Student: The target is a ferredoxin from Chitinibacteraceae, or possibly one domain of it, with this sequence: MPAVTFVSEKLTSPLTVHGEPGQRLIEVVRDQVSAGTLPMSWRCGQGTCGACVVRLLHEGQPRPVHLSGIERNVLIRIGLMAPSAARDQPDSPELPRLACHVTLDRELFVYF

The binder is a nanobody, numbered sequentially along its chain, and it starts as: EVQLVESGGGLVQAGGSLRLSCVASGITSDLLAMAWYRQPPGNERDWVATIVLSKTYYADSVKGRFTVSRDNAKNTLYLQMNSLEPEDTATYYCWDHLRRIWGQGTLVTVSS

A model of the two together, with the target as the first chain:
């Protein structure tokens, strides 16, 4: 059961919940927002609106990130990625991600 | 406004030790999610170590030699570097995941 820990200045303390392997991060976000425990914005959940921007740290060694064409294009449209950016990205602390395009497979720290 | 200032860098012989400090000023909350990165001359910035809450993570190249720690009462992040090697030569930066800010860096030079 991969643990997901949300960390933000909007939180009094970090929030840890457990997801299922293969679950999308946006599903965890929606559950916690509905429960009133996570003050995070989201809209469509389909990966096209750009409202679910987060930054990630996975447990262990950083792994290169391969963005889908959709995720890359949305990040460009909302001004968080240069139009020339490649789909293959290093696991940089500055790399923005869309929660709806992140799949849980190991412990994850989510910054918003 | 928040600033991060690194210190403790310098010239050291191979096999030696250094302790880097990163002092945060202007903060109103704890340093919950912090990291050290390094940029070797003429290269890109590489991940070194991360501390989130009570958990620590290290790049394979420094594991067992470097220790990251934090003193929230002093708003200070530390990197203890032991058994230094010439390949550890780099400018070391601290990074605040929540506030998405870099320090200005401190140069470490390890001579053979």
């Amino acid at each position: 059961m991969p643990a997901v820990t949300f960390v933000s200045e909007k939180l009094t303390s970090p929030l840890t919940v457990h997801g299922e392997p293969g679950q999308r991060l946006i599903e965890v976000v929606r559950d916690q927002v509905s429960a009133g425990t996570l003050p995070m914005s989201w809209r469509c959940g389909q990966g096209t609106c750009g409202a679910c921007v987060v930054r990630l740290l996975h447990e262990g060694q950083p792994r290169p990130v391969h963005l889908s064409g959709i995720e890359r294009n949305v990040l460009i449209r909302i001004g968080l990625m240069a139009p020339s950016a490649a789909r293959d990205q290093p696991d940089s602390p500055e790399l923005p991600r869309l929660a709806c395009h992140v799949t849980l497979d190991r412990e994850l720290f989510v910054y918003f | 406004e928040v600033q991060l200032v690194e210190s403790g860098g310098g010239l050291v012989q191979a096999g030696g030790s250094l302790r880097l400090s990163c002092v945060a000023s202007g903060i109103t909350s704890d340093l919950l999610a912090m990291a050290w990165y390094r940029q070797p001359p003429g290269n890109e910035r590489d991940w070194v170590a991360t501390i989130v809450l009570s958990k620590t993570y290290y790049a394979d190249s420094v594991k067992g030699r470097f220790t990251v720690s934090r003193d929230n009462a002093k708003n200070t992040l530390y990197l203890q570097m032991n058994s230094l090697e010439p390949e550890d030569t780099a400018t070391y930066y601290c990074w605040d995941h929540l506030r998405r800010i870099w320090g200005q860096g401190t140069l470490v030079t390890v001579s053979s």

How does it sit on the target?

Tutor: The predictions give it no reliable placement. Every structure here, and every verdict on whether binding rises, falls or holds, comes from computation, not measurement. Each design makes one replacement in the running best, which for now is the starting nanobody.

Student: Is the design with Y to P at position 57, in CDR2, predicted to bind worse?

Tutor: No, about equally. Proline removes the aromatic ring and constrains the backbone, but neither version docks convincingly, so there are no contacts to compare. Y57 stays.

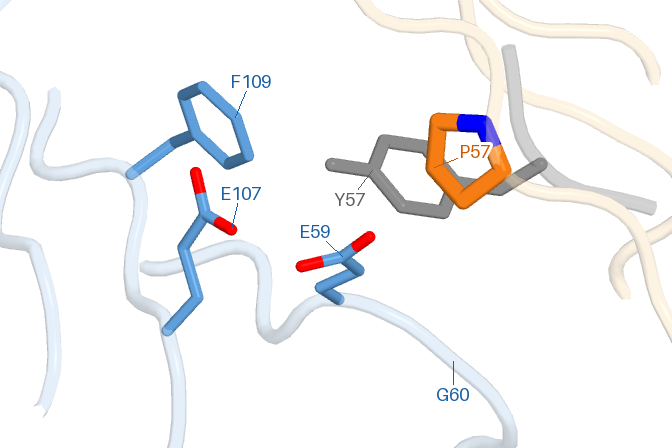
Y to P at position 57 near target E59, G60, E107 and F109, with the old side chain gray, the new one orange and target residues blue. The close-ups each come from a single predicted structure, whose polar contacts are dashed; a bond that most other predictions lack is treated as absent in the text.

Student: Would H to I at position 97, in CDR3, make predicted binding weaker or stronger?

Tutor: Weaker, most likely, so H97 stays. A polar ring gives way to a branched hydrocarbon, but with both placements uncertain, contacts cannot explain the drop.

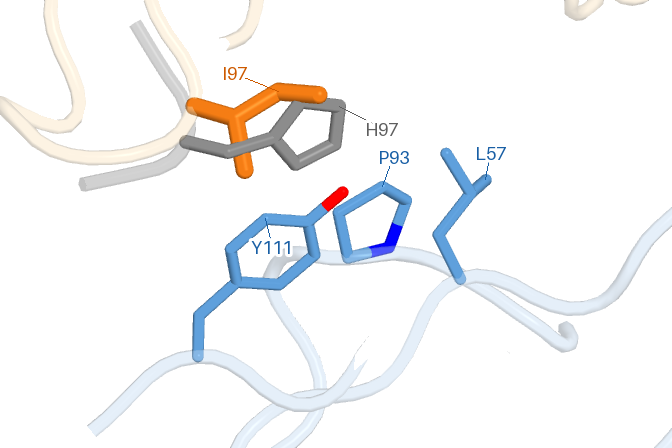
H to I at position 97, with target L57, P93 and Y111.

Student: Would the nanobody be expected to bind better or worse after L to W at position 53, in CDR2?

Tutor: Neither, it should be similar. Tryptophan offers a larger hydrophobic surface, yet the binder still has no settled place on the target. L53 is kept.

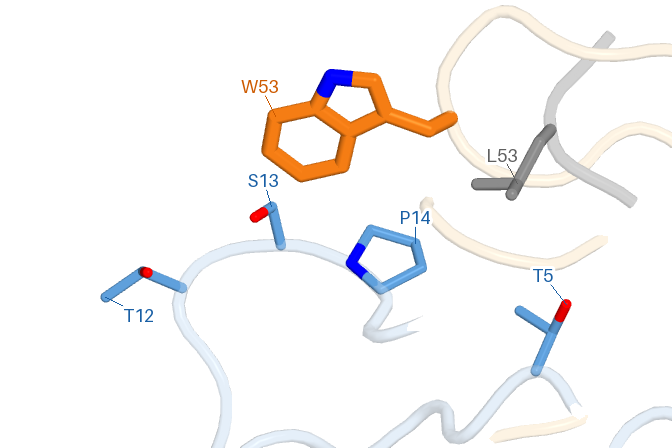
L to W at position 53, with target T5, T12, S13 and P14.

Student: Good or bad for binding: Y to H at position 57?

Tutor: Neither, by prediction. The smaller ring leaves the docking just as unresolved, and the starting design remains the running best.

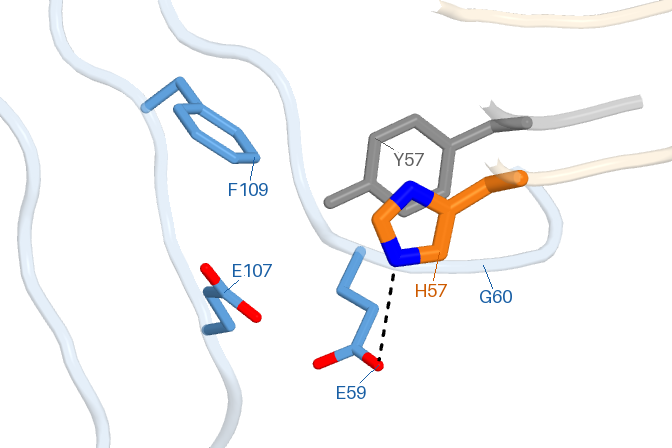
Y to H at position 57, with target E59, G60, E107 and F109.

Student: Does R to H at position 99, in CDR3, weaken or strengthen the grip?

Tutor: The predicted grip is essentially unchanged, and R99 stays. Histidine is shorter and mostly uncharged, but without a trustworthy pose for either, the tie says little about what this position needs.

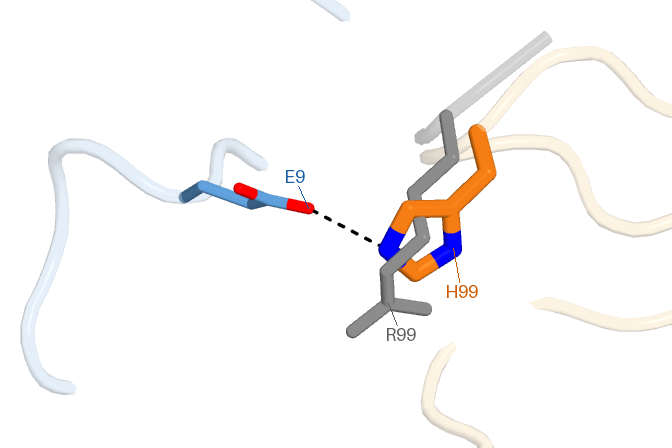
R to H at position 99, with target E9.

Student: Does the design with W to R at position 95, in CDR3, retain less affinity than the running best?

Tutor: No, it is predicted to hold more. A definite pose now emerges, in which R95 forms a salt bridge with E94 in a target loop. Tryptophan has no charge to offer that carboxylate, so the new pair plausibly anchors the binder. This becomes the running best.

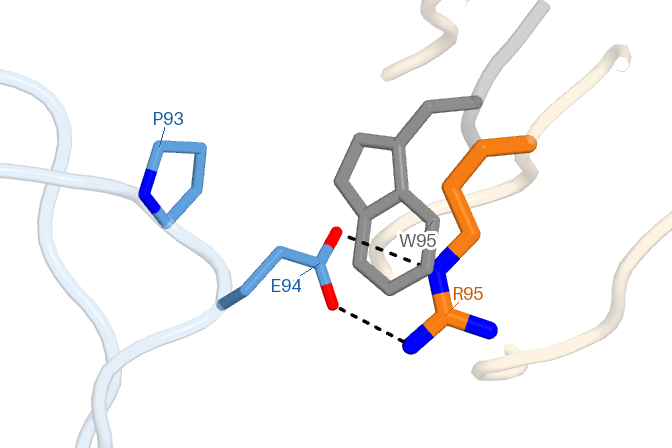
W to R at position 95, with target P93 and E94.

Student: Is H to A at position 97 going to make it bind worse?

Tutor: Yes, worse in the prediction. In the running best, H97 rests against the target's P93 and Y111, and with alanine the pose becomes uncertain. Since isoleucine also fared worse earlier, the flat ring or its polarity may matter beyond mere bulk. H97 stays.

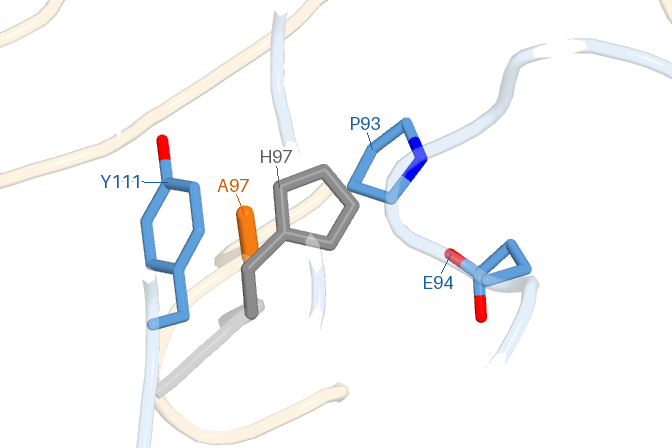
H to A at position 97, with target P93, E94 and Y111.

Student: With R to T at position 99, would the computed binding be weaker or stronger?

Tutor: Weaker, most likely. R99 lies along the target's E9 and makes a salt bridge with it. Threonine has neither the reach nor the charge, and the design no longer docks reliably. It is set aside.

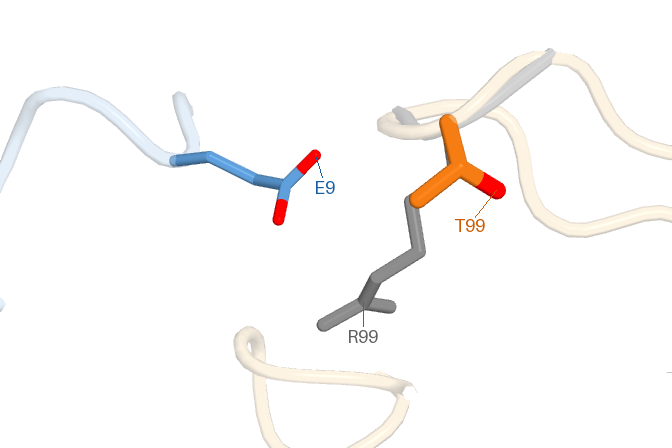
R to T at position 99, laid onto the earlier design's pose, with target E9.

Student: Better or worse after R to N at position 99?

Tutor: Worse, the predictions suggest, and again no clear pose survives. Asparagine can form hydrogen bonds, but that seems a poor substitute for the charged pairing with target E9. The earlier tie with histidine came before there was a settled pose to lose. R99 stays.

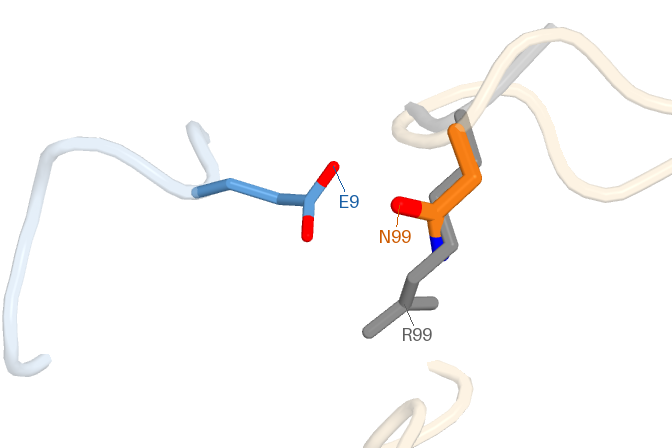
R to N at position 99, laid onto the earlier design's pose, with target E9.

Student: Good or bad for binding: R to D at position 100, in CDR3?

Tutor: Bad, as computed. R100 packs against the target's R55, putting like charges close together, so an acid might seem a natural fit. Yet the aspartate design has no dependable placement. Perhaps the long side chain's packing outweighs the repulsion, though the contacts do not settle it. R100 stays.

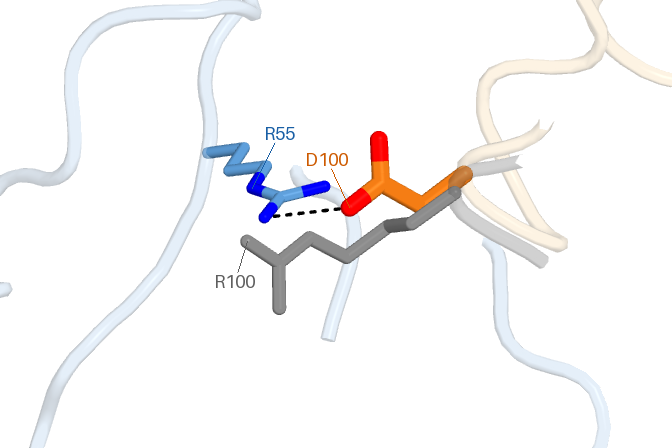
R to D at position 100, with target R55.

Student: Does L to A at position 98, in CDR3, weaken or strengthen the grip?

Tutor: It weakens the predicted grip. L98 nestles against V7 and Y111 on the target's strands, and with alanine the docking is in doubt. A methyl group is probably too small to cover that hydrophobic patch. L98 stays.

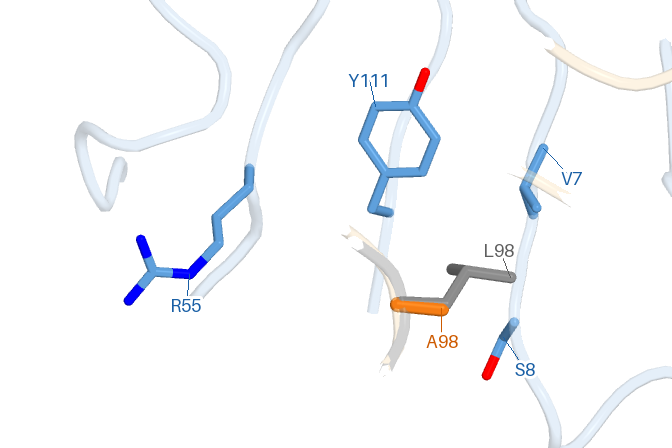
L to A at position 98, with target V7, S8, R55 and Y111.

Student: Does A to S at position 33, in CDR1, leave less affinity than the running best has?

Tutor: No, far more, by prediction. A33 already touches the target's Y111. Serine keeps that packing and adds a hydrogen bond to the same tyrosine, so the gain probably comes from supplying a polar partner with very little extra bulk. The new running best carries S33 and R95.

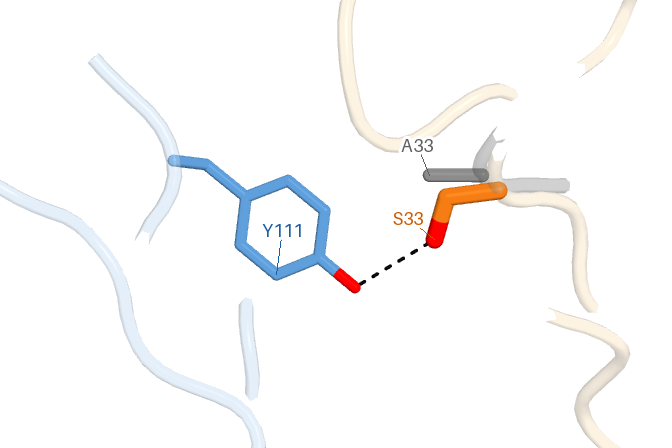
A to S at position 33, with target Y111.

Student: Is the design with L to R at position 98 going to bind worse?

Tutor: Yes, it is expected to. L98 here lies against the target's V7 and S8, whereas the arginine design adopts a different pose. There R98 packs on target L57 and P62, hydrogen-bonds to the backbone of H58 and D91, pairs backbone to backbone with G60 and forms a salt bridge with D91. These contacts belong to another arrangement, so they are not additions to the old interface. The patch around V7 seems to prefer a sizeable nonpolar partner, and L98 stays.

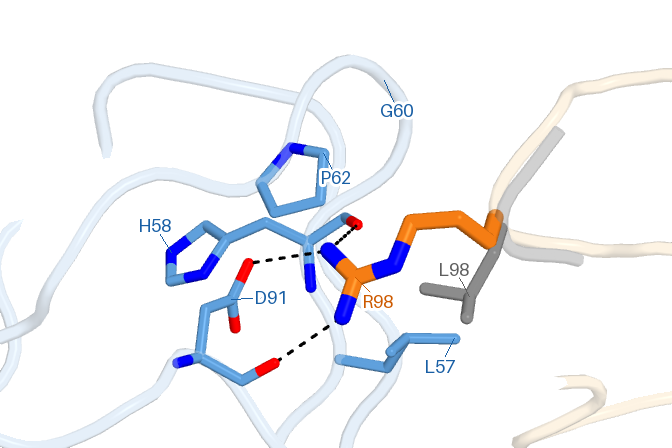
L to R at position 98, with the old binder laid onto the new pose and target L57, H58, G60, P62 and D91.

Student: With R to S at position 99, would predicted binding be weaker than for the running best, or stronger?

Tutor: Weaker, the predictions suggest. Serine only grazes the target's E9, and the salt bridge is gone. Elsewhere, binder D60 gains packing on target Q61, while binder L53 loses contact with target F109. As with threonine and asparagine, a short neutral side chain appears unable to do arginine's job, so R99 stays.

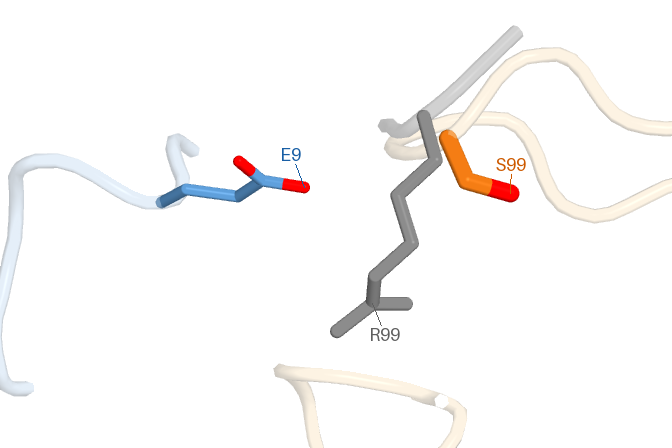
R to S at position 99, with target E9.

Student: Would it bind better or worse after Y to D at position 57?

Tutor: Worse, according to the predictions. The binder's Y57 packs against the target's own L57 and E59, and hydrogen-bonds to E59. Aspartate merely brushes target E59 and G60. It gives up hydrophobic contact and brings a negative charge near a glutamate, and either could account for the loss. It is not kept.

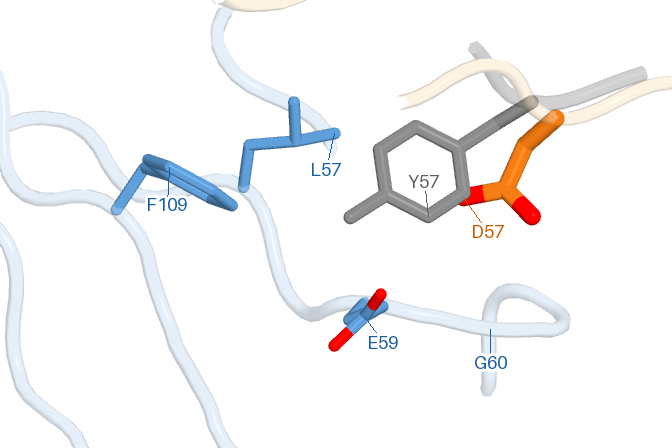
Y to D at position 57, with target L57, E59, G60 and F109.

Student: Good or bad for binding: Y to L at position 57?

Tutor: Good, as modelled. Leucine gives up the tyrosine's contacts with target E59 but still packs against target L57. Meanwhile, binder D60 gains packing and a backbone hydrogen bond with target Q61. So the bond to E59 looks dispensable, and a compact nonpolar side chain may let the neighboring stretch settle closer. The ties with proline and histidine lacked reliable poses, so they do not test this idea. L57 joins S33 and R95 in the running best.

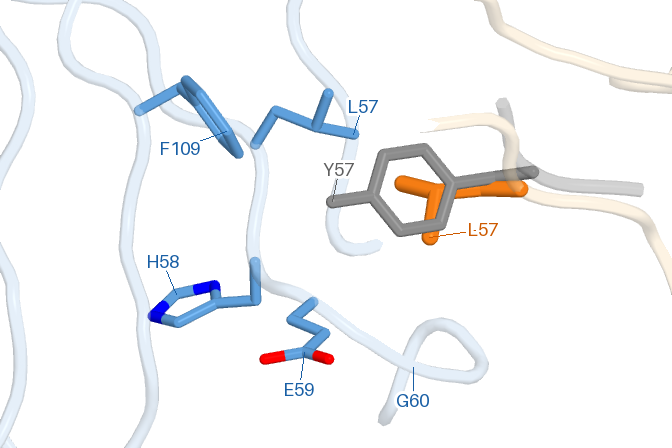
Y to L at position 57, with target L57, H58, E59, G60 and F109.

Student: Does V to L at position 52, in CDR2, weaken or strengthen the grip?

Tutor: It greatly weakens the predicted grip. Both side chains pack on the target's L57 and F109, so the local partners do not explain it. Elsewhere, binder L98 picks up target E9, but binder L53 leaves target P14, and binder D60 loses its backbone hydrogen bond with target Q61. The longer side chain may nudge the binder out of a close fit. V52 stays.

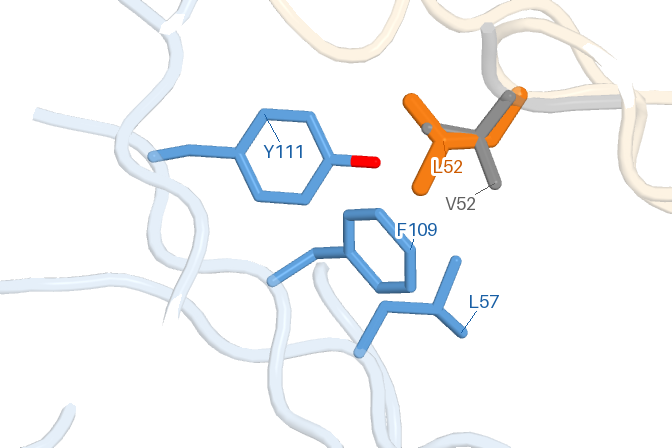
V to L at position 52, with target L57, F109 and Y111.

Student: Does the design with S to N at position 33 retain less affinity than the running best?

Tutor: Yes, far less, by prediction. S33 packs on and hydrogen-bonds to the target's Y111, while the asparagine design has no credible pose. Since alanine permits docking and serine improves on it, the likely problem is a polar group too large for the space. S33 stays.

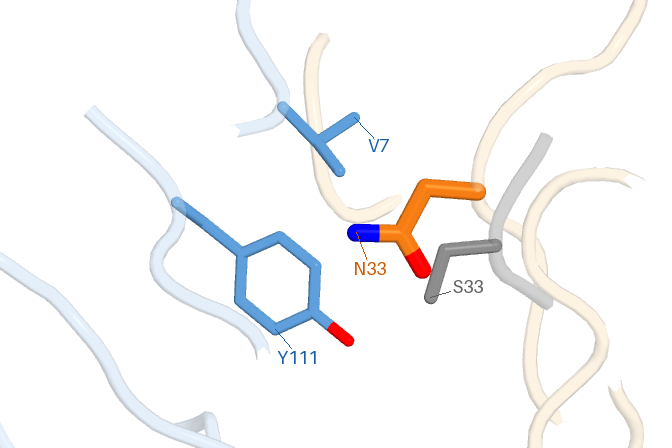
S to N at position 33, with target V7 and Y111.

Student: Which design is best overall?

Tutor: The one combining W to R at position 95, A to S at position 33 and Y to L at position 57. It is predicted to bind far better than the start, although its interface is only moderately certain. Its sequence is: EVQLVESGGGLVQAGGSLRLSCVASGITSDLLSMAWYRQPPGNERDWVATIVLSKTLYADSVKGRFTVSRDNAKNTLYLQMNSLEPEDTATYYCRDHLRRIWGQGTLVTVSS

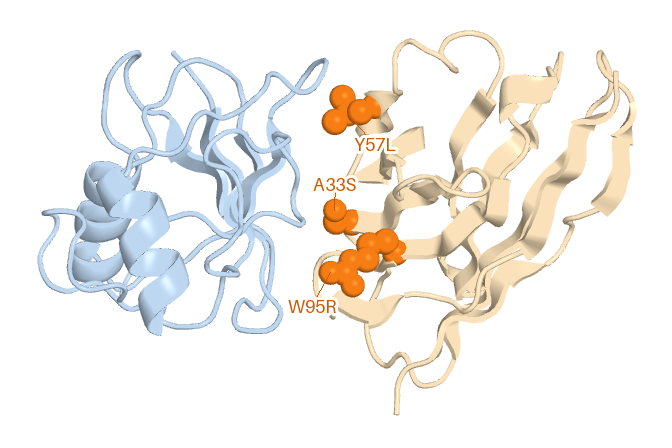
The whole final complex, with the target pale blue, the binder pale orange and the side chains that differ from the start as orange spheres.

Student: What does this target want from a binder?

Tutor: The predictions favor close packing on its exposed strands, with positive charges meeting the acids in its loops. Target Y111 is central, contacted by a small hydrogen-bonding S33, the ring of H97 and the nonpolar L98, which also covers target V7. The hydrophobic surface at target L57 and F109 suits a compact V52, flanked by the binder's L53 and L57. Long, positive side chains are favored at 95 and 99, for target E94 and E9.

Other modelled contacts go untested by any replacement. Binder K55 pairs with target E59 and E107, and L32 rests on target V7. In the framework, Y37 hydrogen-bonds to target E94, W47 packs on target P62, and D60 joins CDR2's Y58 in holding target Q61.

The predictions argue against extra bulk at 33 or 52, alanine or isoleucine at 97, shrinking or charging 98, and short neutral side chains at 99. They also disfavor aspartate at 57 and at 100, even though the binder's R100 sits beside a like charge.